# Reshaping a minibinder against phasin

The target is phasin from Alphaproteobacteria, possibly a single domain of it.

Target sequence: MATDKSGFEVPEQMREMAEKSVDQARQAFDEFISVTQKAVSSAEEGATAVQSGASDIQRKSLSYAEENIEAAFGFAQSLVKAKDMEEMSALQQDFMKKQMETLGEQSRELSDRAVKAAQDAGESAKS

Starting binder: MKDEEDEDYSIYTFLIAIIKFVKRFIINLMKFIARIVADNGGGGPDEEVEEQLRRLEELLEKI

A model of the two together, with the target as the first chain:
Amino acid sequence: MATDKSGFEVPEQMREMAEKSVDQARQAFDEFISVTQKAVSSAEEGATAVQSGASDIQRKSLSYAEENIEAAFGFAQSLVKAKDMEEMSALQQDFMKKQMETLGEQSRELSDRAVKAAQDAGESAKS
Amino acid sequence: MKDEEDEDYSIYTFLIAIIKFVKRFIINLMKFIARIVADNGGGGPDEEVEEQLRRLEELLEKI
Repeated sequence: MATDKSGFEVPEQMREMAEKSVDQARQAFDEFISVTQKAVSSAEEGATAVQSGASDIQRKSLSYAEENIEAAFGFAQSLVKAKDMEEMSALQQDFMKKQMETLGEQSRELSDRAVKAAQDAGESAKS
Repeated sequence: MKDEEDEDYSIYTFLIAIIKFVKRFIINLMKFIARIVADNGGGGPDEEVEEQLRRLEELLEKI
């Protein structure tokens, strides 16, 4: 028996629309990533060793951007299902905590690779 | 100025602001990806990547 108050019909319909929109965007994002991965693989097949080194940093950046976008979609999907401020705050805290851990790992990796790439480029320029 | 409707409105406003932030965050990262691919390709923007970027931007802006 559906006796939940009719007063929630508007929020329910908005939530369903938001869920569909996020799902559509997620599907389009998956296609975008697939096309992007093919483009990067094609460029690497024709690349020199120098281009391959720069491509490695860019490939890591692409992978991290993909991970961050997937996390953002998951967060958005959870938010549209939230019923009150308590749930939204808990979801936001969980997302921030996981993203801080992920960002720390990503930033360390990118910084290490960026320093190495700058050292390699600086040696070439100084010569 | 604050009654029960304003509290409910504040919750929706907060949710909308977060979703707009997430949408802009995603779009900026996708544009960053497309630019890296264009630079790496050596021949400029990849047609399939740019088409999917435009499609995704249109979908996100409708949200």

None of these binders was made or tested, and all structures and outcomes are computed predictions.

## The middle of helix 1

The first design makes two swaps in the binder, Phe14→Met/Ile26→Phe. Phe14 grazes the target's Met85, Met88 and Gln92, while Ile26 rests against its Ile69, Ala72 and Phe73. The prediction is that the pair weakens binding, so the starting binder remains the working design. No reliable bound structure emerges. A ring may be too bulky for position 26, but either swap could be responsible.

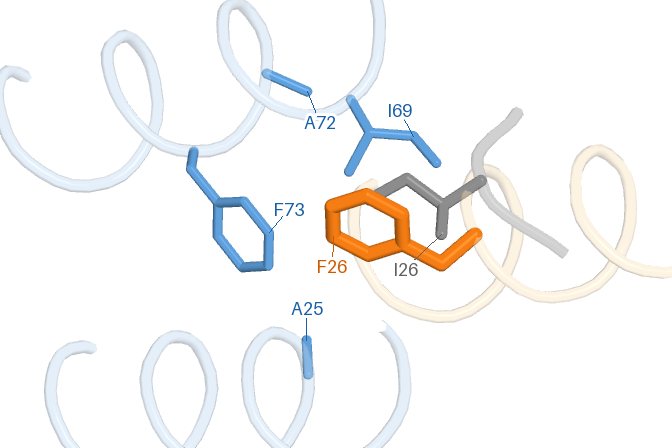
Ile26→Phe beside target Ile69, Ala72 and Phe73, with the old side chain gray, the new one orange and target residues blue. Dashes in these pictures mark polar contacts in a single prediction; the discussion ignores those that don't recur across predictions.

Leu29→Gln changes a residue lying against target Ala65, Asn68 and Ile69. Compared with the working design, it is predicted to be about equivalent and is not kept. Glutamine still reaches target Asn68 and Ile69, although binder Glu48 loses target Val35. The neighbouring target asparagine may explain why a polar group is tolerated here.

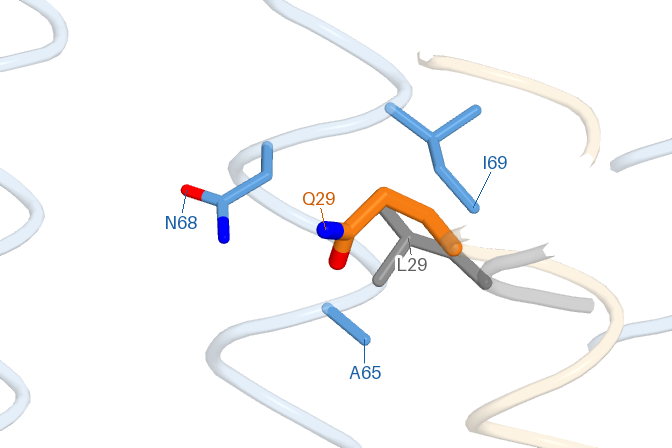
Leu29→Gln with target Ala65, Asn68 and Ile69.

## The outer ends of the helices

Leu59→Phe enlarges a helix 2 residue that meets target Gln24 and Ala25. In the model, it seems to leave complex formation unaffected, and leucine stays. The ring touches the same partners, while binder Met30 picks up target Phe29. The added bulk apparently finds little more to cover.

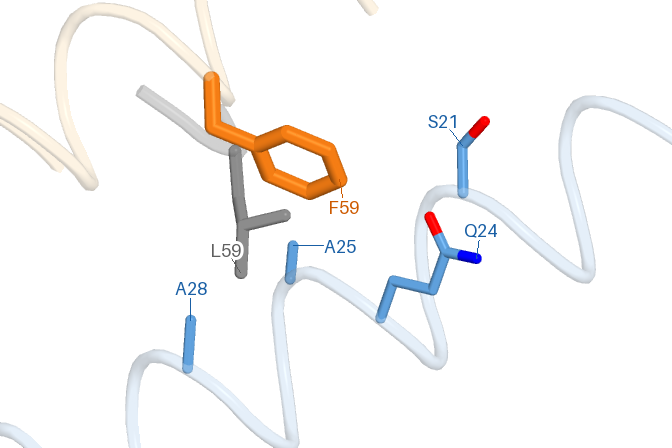
Leu59→Phe near target Ser21, Gln24, Ala25 and Ala28.

Ile11→Phe falls early in helix 1, where isoleucine contacts target Met85 and Met88. Following this swap, the binder is expected to bind more tightly, and Phe11 joins the working design. The ring keeps both methionines and extends to target Lys83 and Asp84. Flexible methionines fit well around aromatic rings, and the wider footprint probably accounts for the gain.

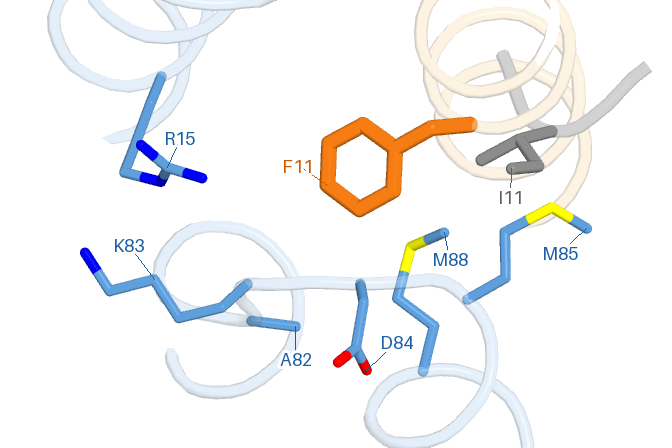
Ile11→Phe with target Lys83, Asp84, Met85 and Met88.

## Along helix 1

In Asp8→Glu/Ile36→Thr, the aspartate has no consistent partner, and the isoleucine sits against target Gln58 and Leu62. With both swaps in place, the binder roughly matches the working design in predicted binding, and neither is adopted. Thr36 keeps both partners and adds a backbone hydrogen bond to target Gln58, while Glu8 brushes target Met1. Binder Glu7 and Leu60 gain target Phe8 and Phe73, respectively, but binder Tyr12 loses target Met14. These small changes may cancel.

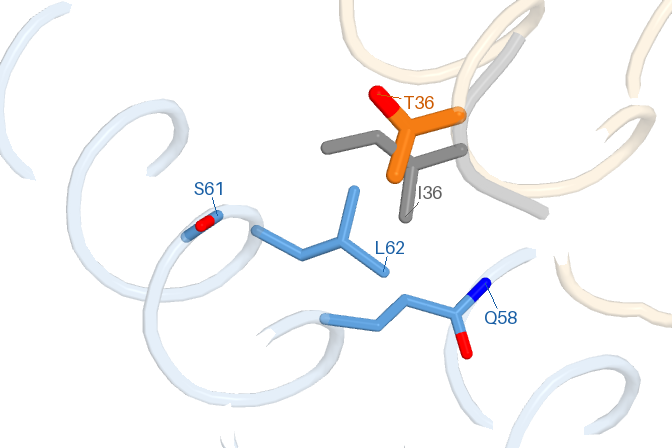
Ile36→Thr beside target Gln58, Ser61 and Leu62.

Met30→Ala trims a side chain that leans on target Phe32. The calculation suggests that this strengthens binding, and Ala30 is carried forward. Alanine still touches the ring, and binder Leu60 gains contact with target Phe73. A methyl group may let the helices settle more comfortably against the target. Alanine also favors helix formation and has no flexible side chain to immobilize.

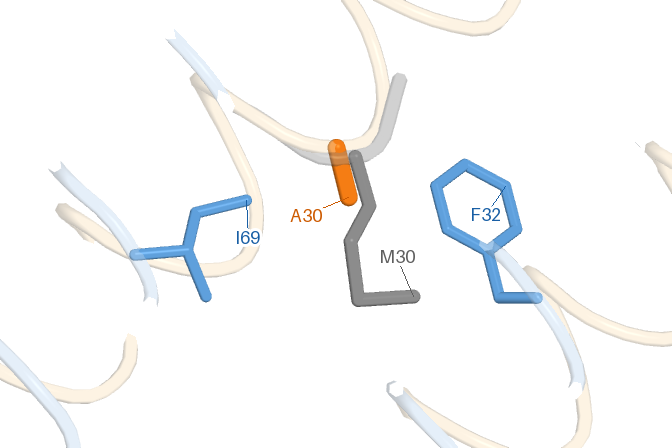
Met30→Ala with target Phe32 and Ile69.

The next design is Leu29→Gln/Ala34→Ser/Val37→Lys. Leu29 contacts target Asn68 and Ile69, Ala34 skims target Phe32, and Val37 meets target Thr36. Against the working design, the predicted result is far worse, and all three swaps are dropped. The binder cannot be placed with confidence, so there are no new contacts to interpret. Since Gln29 was tolerated earlier, suspicion falls on serine near an aromatic ring, lysine at a packed position, or the combined loss of nonpolar surface.

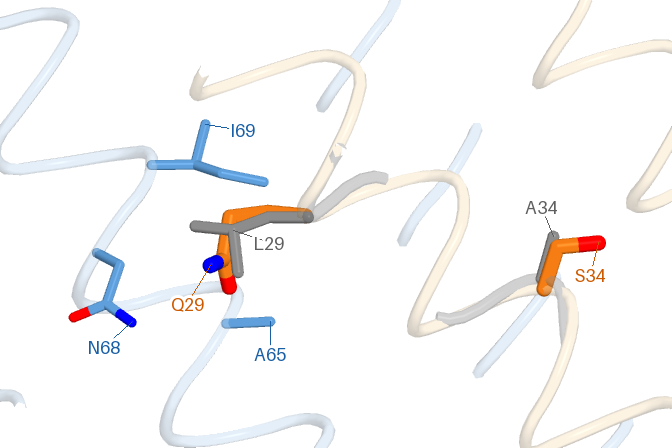
Leu29→Gln/Ala34→Ser, shown with target Ala65, Asn68 and Ile69.

Ser10→Asn/Ile33→Met pairs a position lacking steady contacts with one surrounded by target Phe32, Thr36, Leu62 and Ala65. The modelled pair seems to favor complex formation, and both swaps enter the working design. Asn10 just reaches target Met85, while Met33 trades target Thr36 for target Ile33 and keeps the other partners. Methionine's flexibility could suit this hollow, but the comparison cannot separate the two swaps.

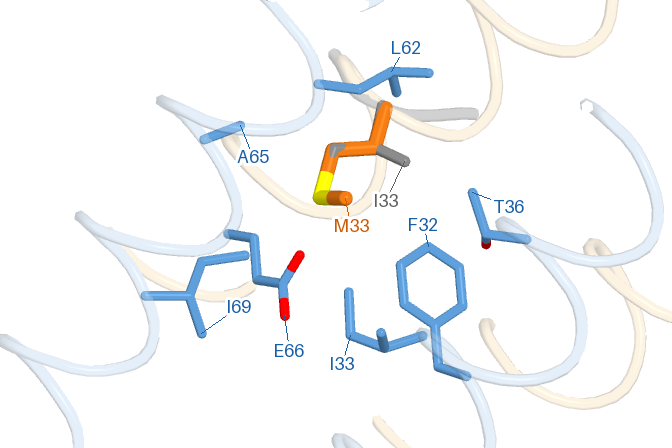
Binder Ile33→Met among target Phe32, Ile33, Thr36, Leu62 and Ala65.

Phe14→Val/Phe25→Trp/Ala30→Ile redistributes bulk along the helix. Phe14 lies on target Met85 and Met88, Phe25 on target Asn68 and Ala72, and Ala30 on target Phe32. After these swaps, the binder is expected to bind far less tightly, and none is kept. Val14 retains both methionines, Trp25 loses target Asn68, and Ile30 adds target Phe29. Binder Val37 gains target Leu62 and binder Arg55 forms a salt bridge with target Glu31, but binder Leu53 leaves target Phe32. Renewed bulk at 30 or an awkward ring at 25 may disturb the fit.

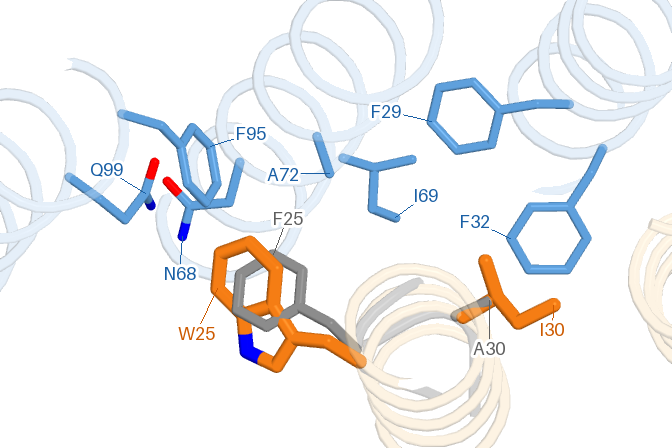
Phe25→Trp/Ala30→Ile with target Phe29, Phe32, Asn68 and Ala72.

## The binder's C-terminal tip

Ile63→His alters the loop residue covering target Ser21 and Val22. With histidine in place, the binder is predicted to underperform the working design, so isoleucine stays. His63 holds only target Ser21, and binder Leu59 and Leu60 lose target Ala25 and Phe73, respectively. A hydrophobic tip probably helps seat the end of helix 2.

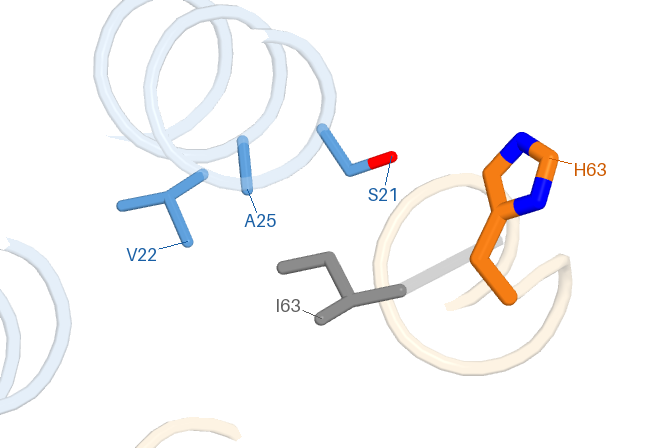
Ile63→His near target Ser21, Val22 and Ala25.

## The long face of helix 1

In Asp8→Tyr/Phe25→Asn/Val37→Leu, Asp8 starts in faint contact with target Gly7 and Phe8. Phe25 covers target Asn68 and Ala72, and Val37 now only grazes target Thr36, Ala39 and Val40. The prediction is that the trio greatly weakens binding, and it is set aside. Tyr8 brushes target Phe8 and Leu37 sits more firmly on its neighbours, but Asn25 has no stable partner. Losing the ring at 25 is the likeliest cause, though it is not tested alone.

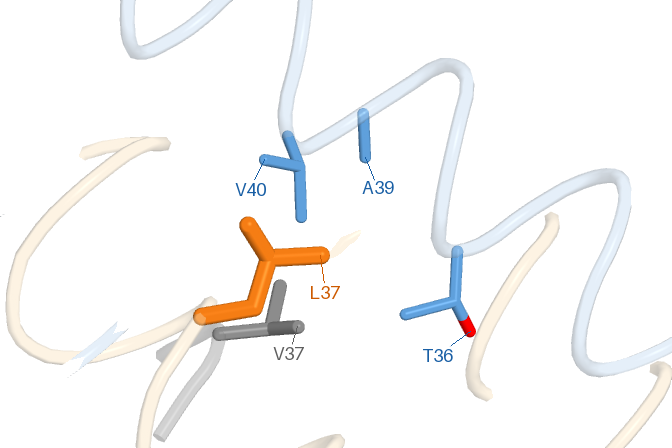
Val37→Leu beside target Thr36, Ala39 and Val40.

Phe14→Arg/Leu29→Asn/Asn40→Lys spans most of the helix. Phe14 rests on target Met85 and Met88, Leu29 on target Asn68 and Ile69, and Asn40 scarcely reaches target Ser55 and Gln58. Compared with the working design, computed binding is better, and all three swaps are kept.

Arg14 preserves the methionine contacts and hydrogen-bonds to target Ser89 and Gln92. Asn29 lies against target Ala65 and Ile69 and hydrogen-bonds to target Asn68. Lys40 runs along target Val40 and Gln58, forms a salt bridge with target Glu44, and hydrogen-bonds to target Ser55 and Gln58. Their separate contributions are unknown, but each plausibly fits because its carbons pack while its polar end finds a partner.

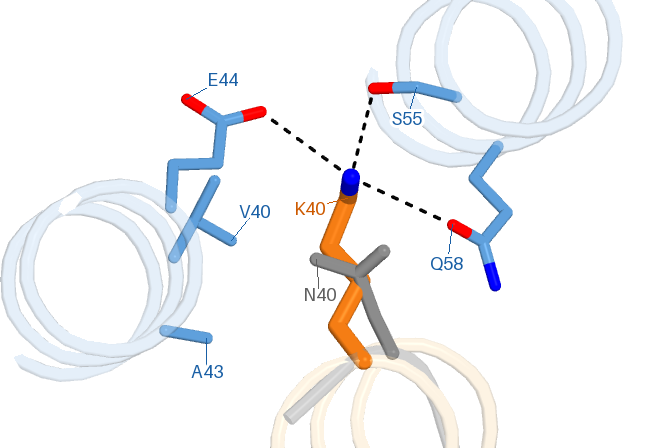
Asn40→Lys with target Val40, Glu44, Ser55 and Gln58.

## The start of helix 2

Val49→Trp puts a large ring where valine meets target Phe32 and Val35. In the model, this seems to strongly disfavor complex formation, so valine remains. Tryptophan keeps both partners and adds target Thr36, so the contacts alone do not explain the loss. Crowding is one possibility.

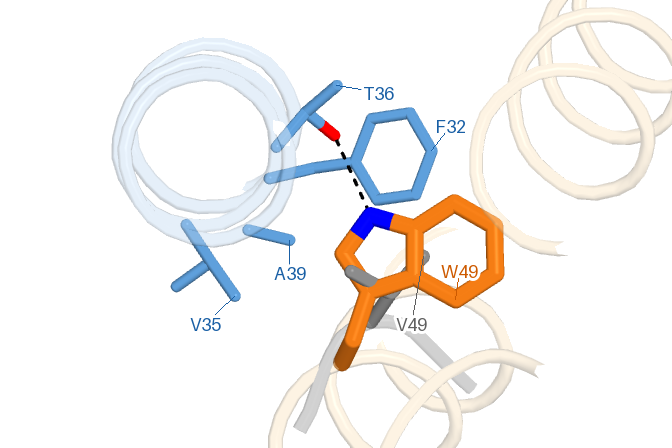
Val49→Trp near target Phe32, Val35, Thr36 and Ala39.

## The patch around target Leu79

Asp8→Glu/Ile18→Leu/Ile19→Leu makes three conservative changes. Asp8 skims target Gly7 and Phe8, Ile18 contacts target Phe75, Leu79, Met88 and Gln92, and Ile19 lightly touches target Leu79. Following these swaps, the binder is expected to bind more tightly, and it becomes the working design. Glu8 grazes target Pro11, Leu18 gives up target Phe75, and Leu19 settles onto target Ala76, Leu79 and Val80. Leucine branches farther from the backbone than isoleucine, which may help at 19, although no design isolates that effect.

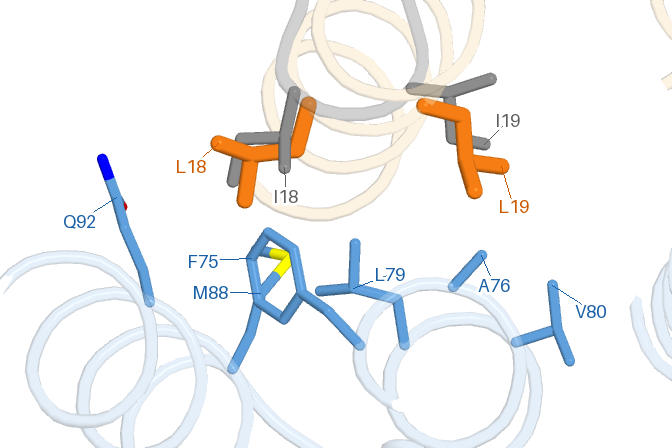
Ile18→Leu/Ile19→Leu with target Phe75, Ala76, Leu79, Val80 and Met88.

## Around target Phe32 and Glu44

Met33→Ile restores the starting residue where methionine now touches target Phe32, Ile33, Leu62, Ala65 and Glu66. With isoleucine back, the binder is predicted to roughly match the working design, which keeps Met33. Isoleucine contacts target Phe32, Thr36, Leu62 and Ala65, and binder Val37 also gains target Thr36. Either side chain apparently fills this space, a reason not to credit the earlier gain to methionine alone.

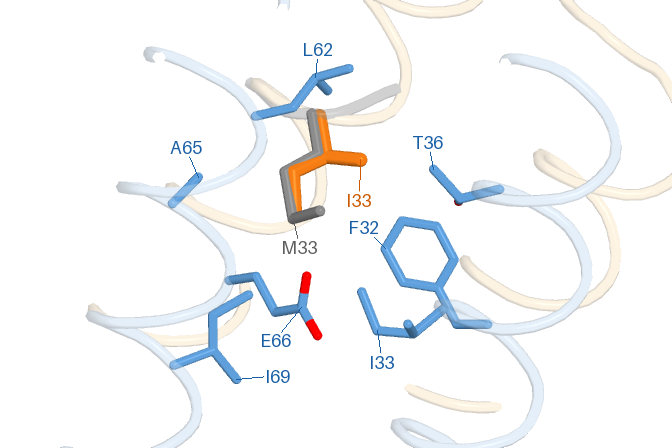
Binder Met33→Ile among target Phe32, Thr36, Leu62 and Ala65.

Gln52→Arg adds charge to a helix 2 position lying against target Glu31, Phe32 and Val35. The calculation suggests that binding is essentially unchanged, and glutamine stays. Arginine keeps those contacts and forms a salt bridge with target Glu31, while binder Tyr12 gains target Met14. The cost of shedding water and ordering a long side chain may offset the attraction.

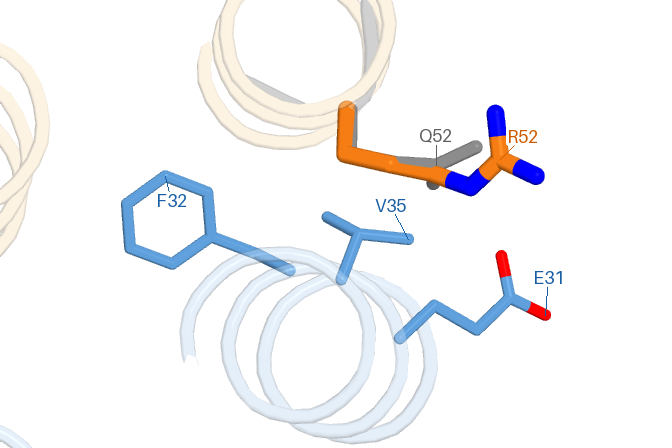
Gln52→Arg beside target Glu31, Phe32 and Val35.

In Met33→Ala/Lys40→Arg/Glu48→Gln, Met33 begins in its hollow between target Phe32 and Leu62. Lys40 bonds with target Glu44, Ser55 and Gln58, and Glu48 rests on target Val35. Against the working design, predicted binding is worse, and the swaps are discarded. Ala33 retains only target Phe32, Arg40 preserves the polar network, and Gln48 loosens from target Val35. Binder Val37 gains target Thr36. The space vacated at 33 seems the most likely cause, though the other swaps may contribute.

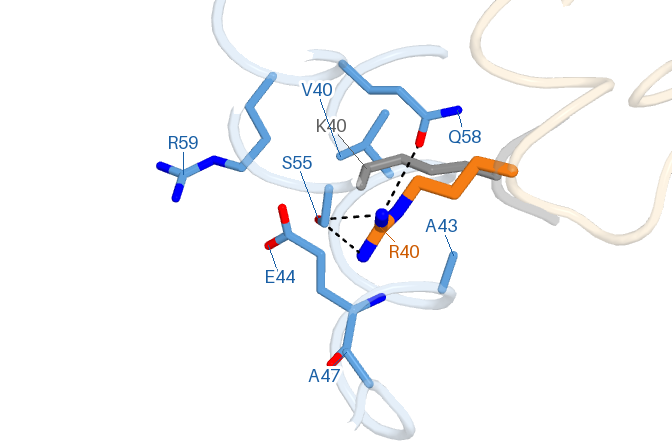
Lys40→Arg with target Val40, Glu44, Ser55 and Gln58.

## The whole interface

The best design overall carries Asp8→Glu/Ser10→Asn/Ile11→Phe/Phe14→Arg/Ile18→Leu/Ile19→Leu/Leu29→Asn/Met30→Ala/Ile33→Met/Asn40→Lys. It is predicted to bind far better than the starting binder, and its interface is modelled with confidence.

Final sequence: MKDEEDEEYNFYTRLIALLKFVKRFIINNAKFMARIVADKGGGGPDEEVEEQLRRLEELLEKI

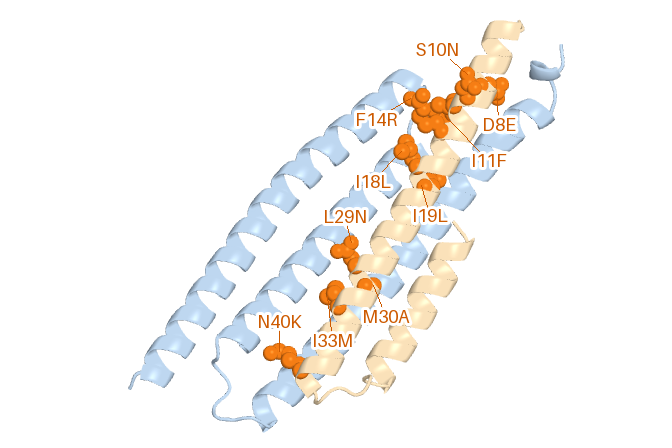
The final complex, with the target pale blue, the binder pale orange and side chains that differ from the start as orange spheres.

The predictions favor a long, mostly hydrophobic binder face with side chains sized to each site. On helix 1, Phe11, Leu15, Leu18 and Leu19 cover the target's surface around Leu79, Met85 and Met88, and binder Val22, Phe25 and Ile26 surround target Ala72. Binder position 33 suits methionine or isoleucine. On helix 2, Val49 and Leu53 meet target Phe32, and binder Leu56, Leu59, Leu60 and Ile63 continue the nonpolar strip. The clearest gains, each from a single swap, come from an aromatic ring at 11 and a small side chain at 30.

The predictions also favor polar residues that both pack and find bonding partners, as binder Arg14, Asn29 and Lys40 do with target Ser89, Asn68 and Glu44, although their benefit is seen only as a group. An added salt bridge need not help, as position 52 shows.

The models argue directly against tryptophan at binder position 49 and histidine at 63. More tentatively, because these swaps come in combinations, they argue against replacing Phe25, enlarging 26 or 30, shrinking 33 to alanine, or making 34 and 37 polar together.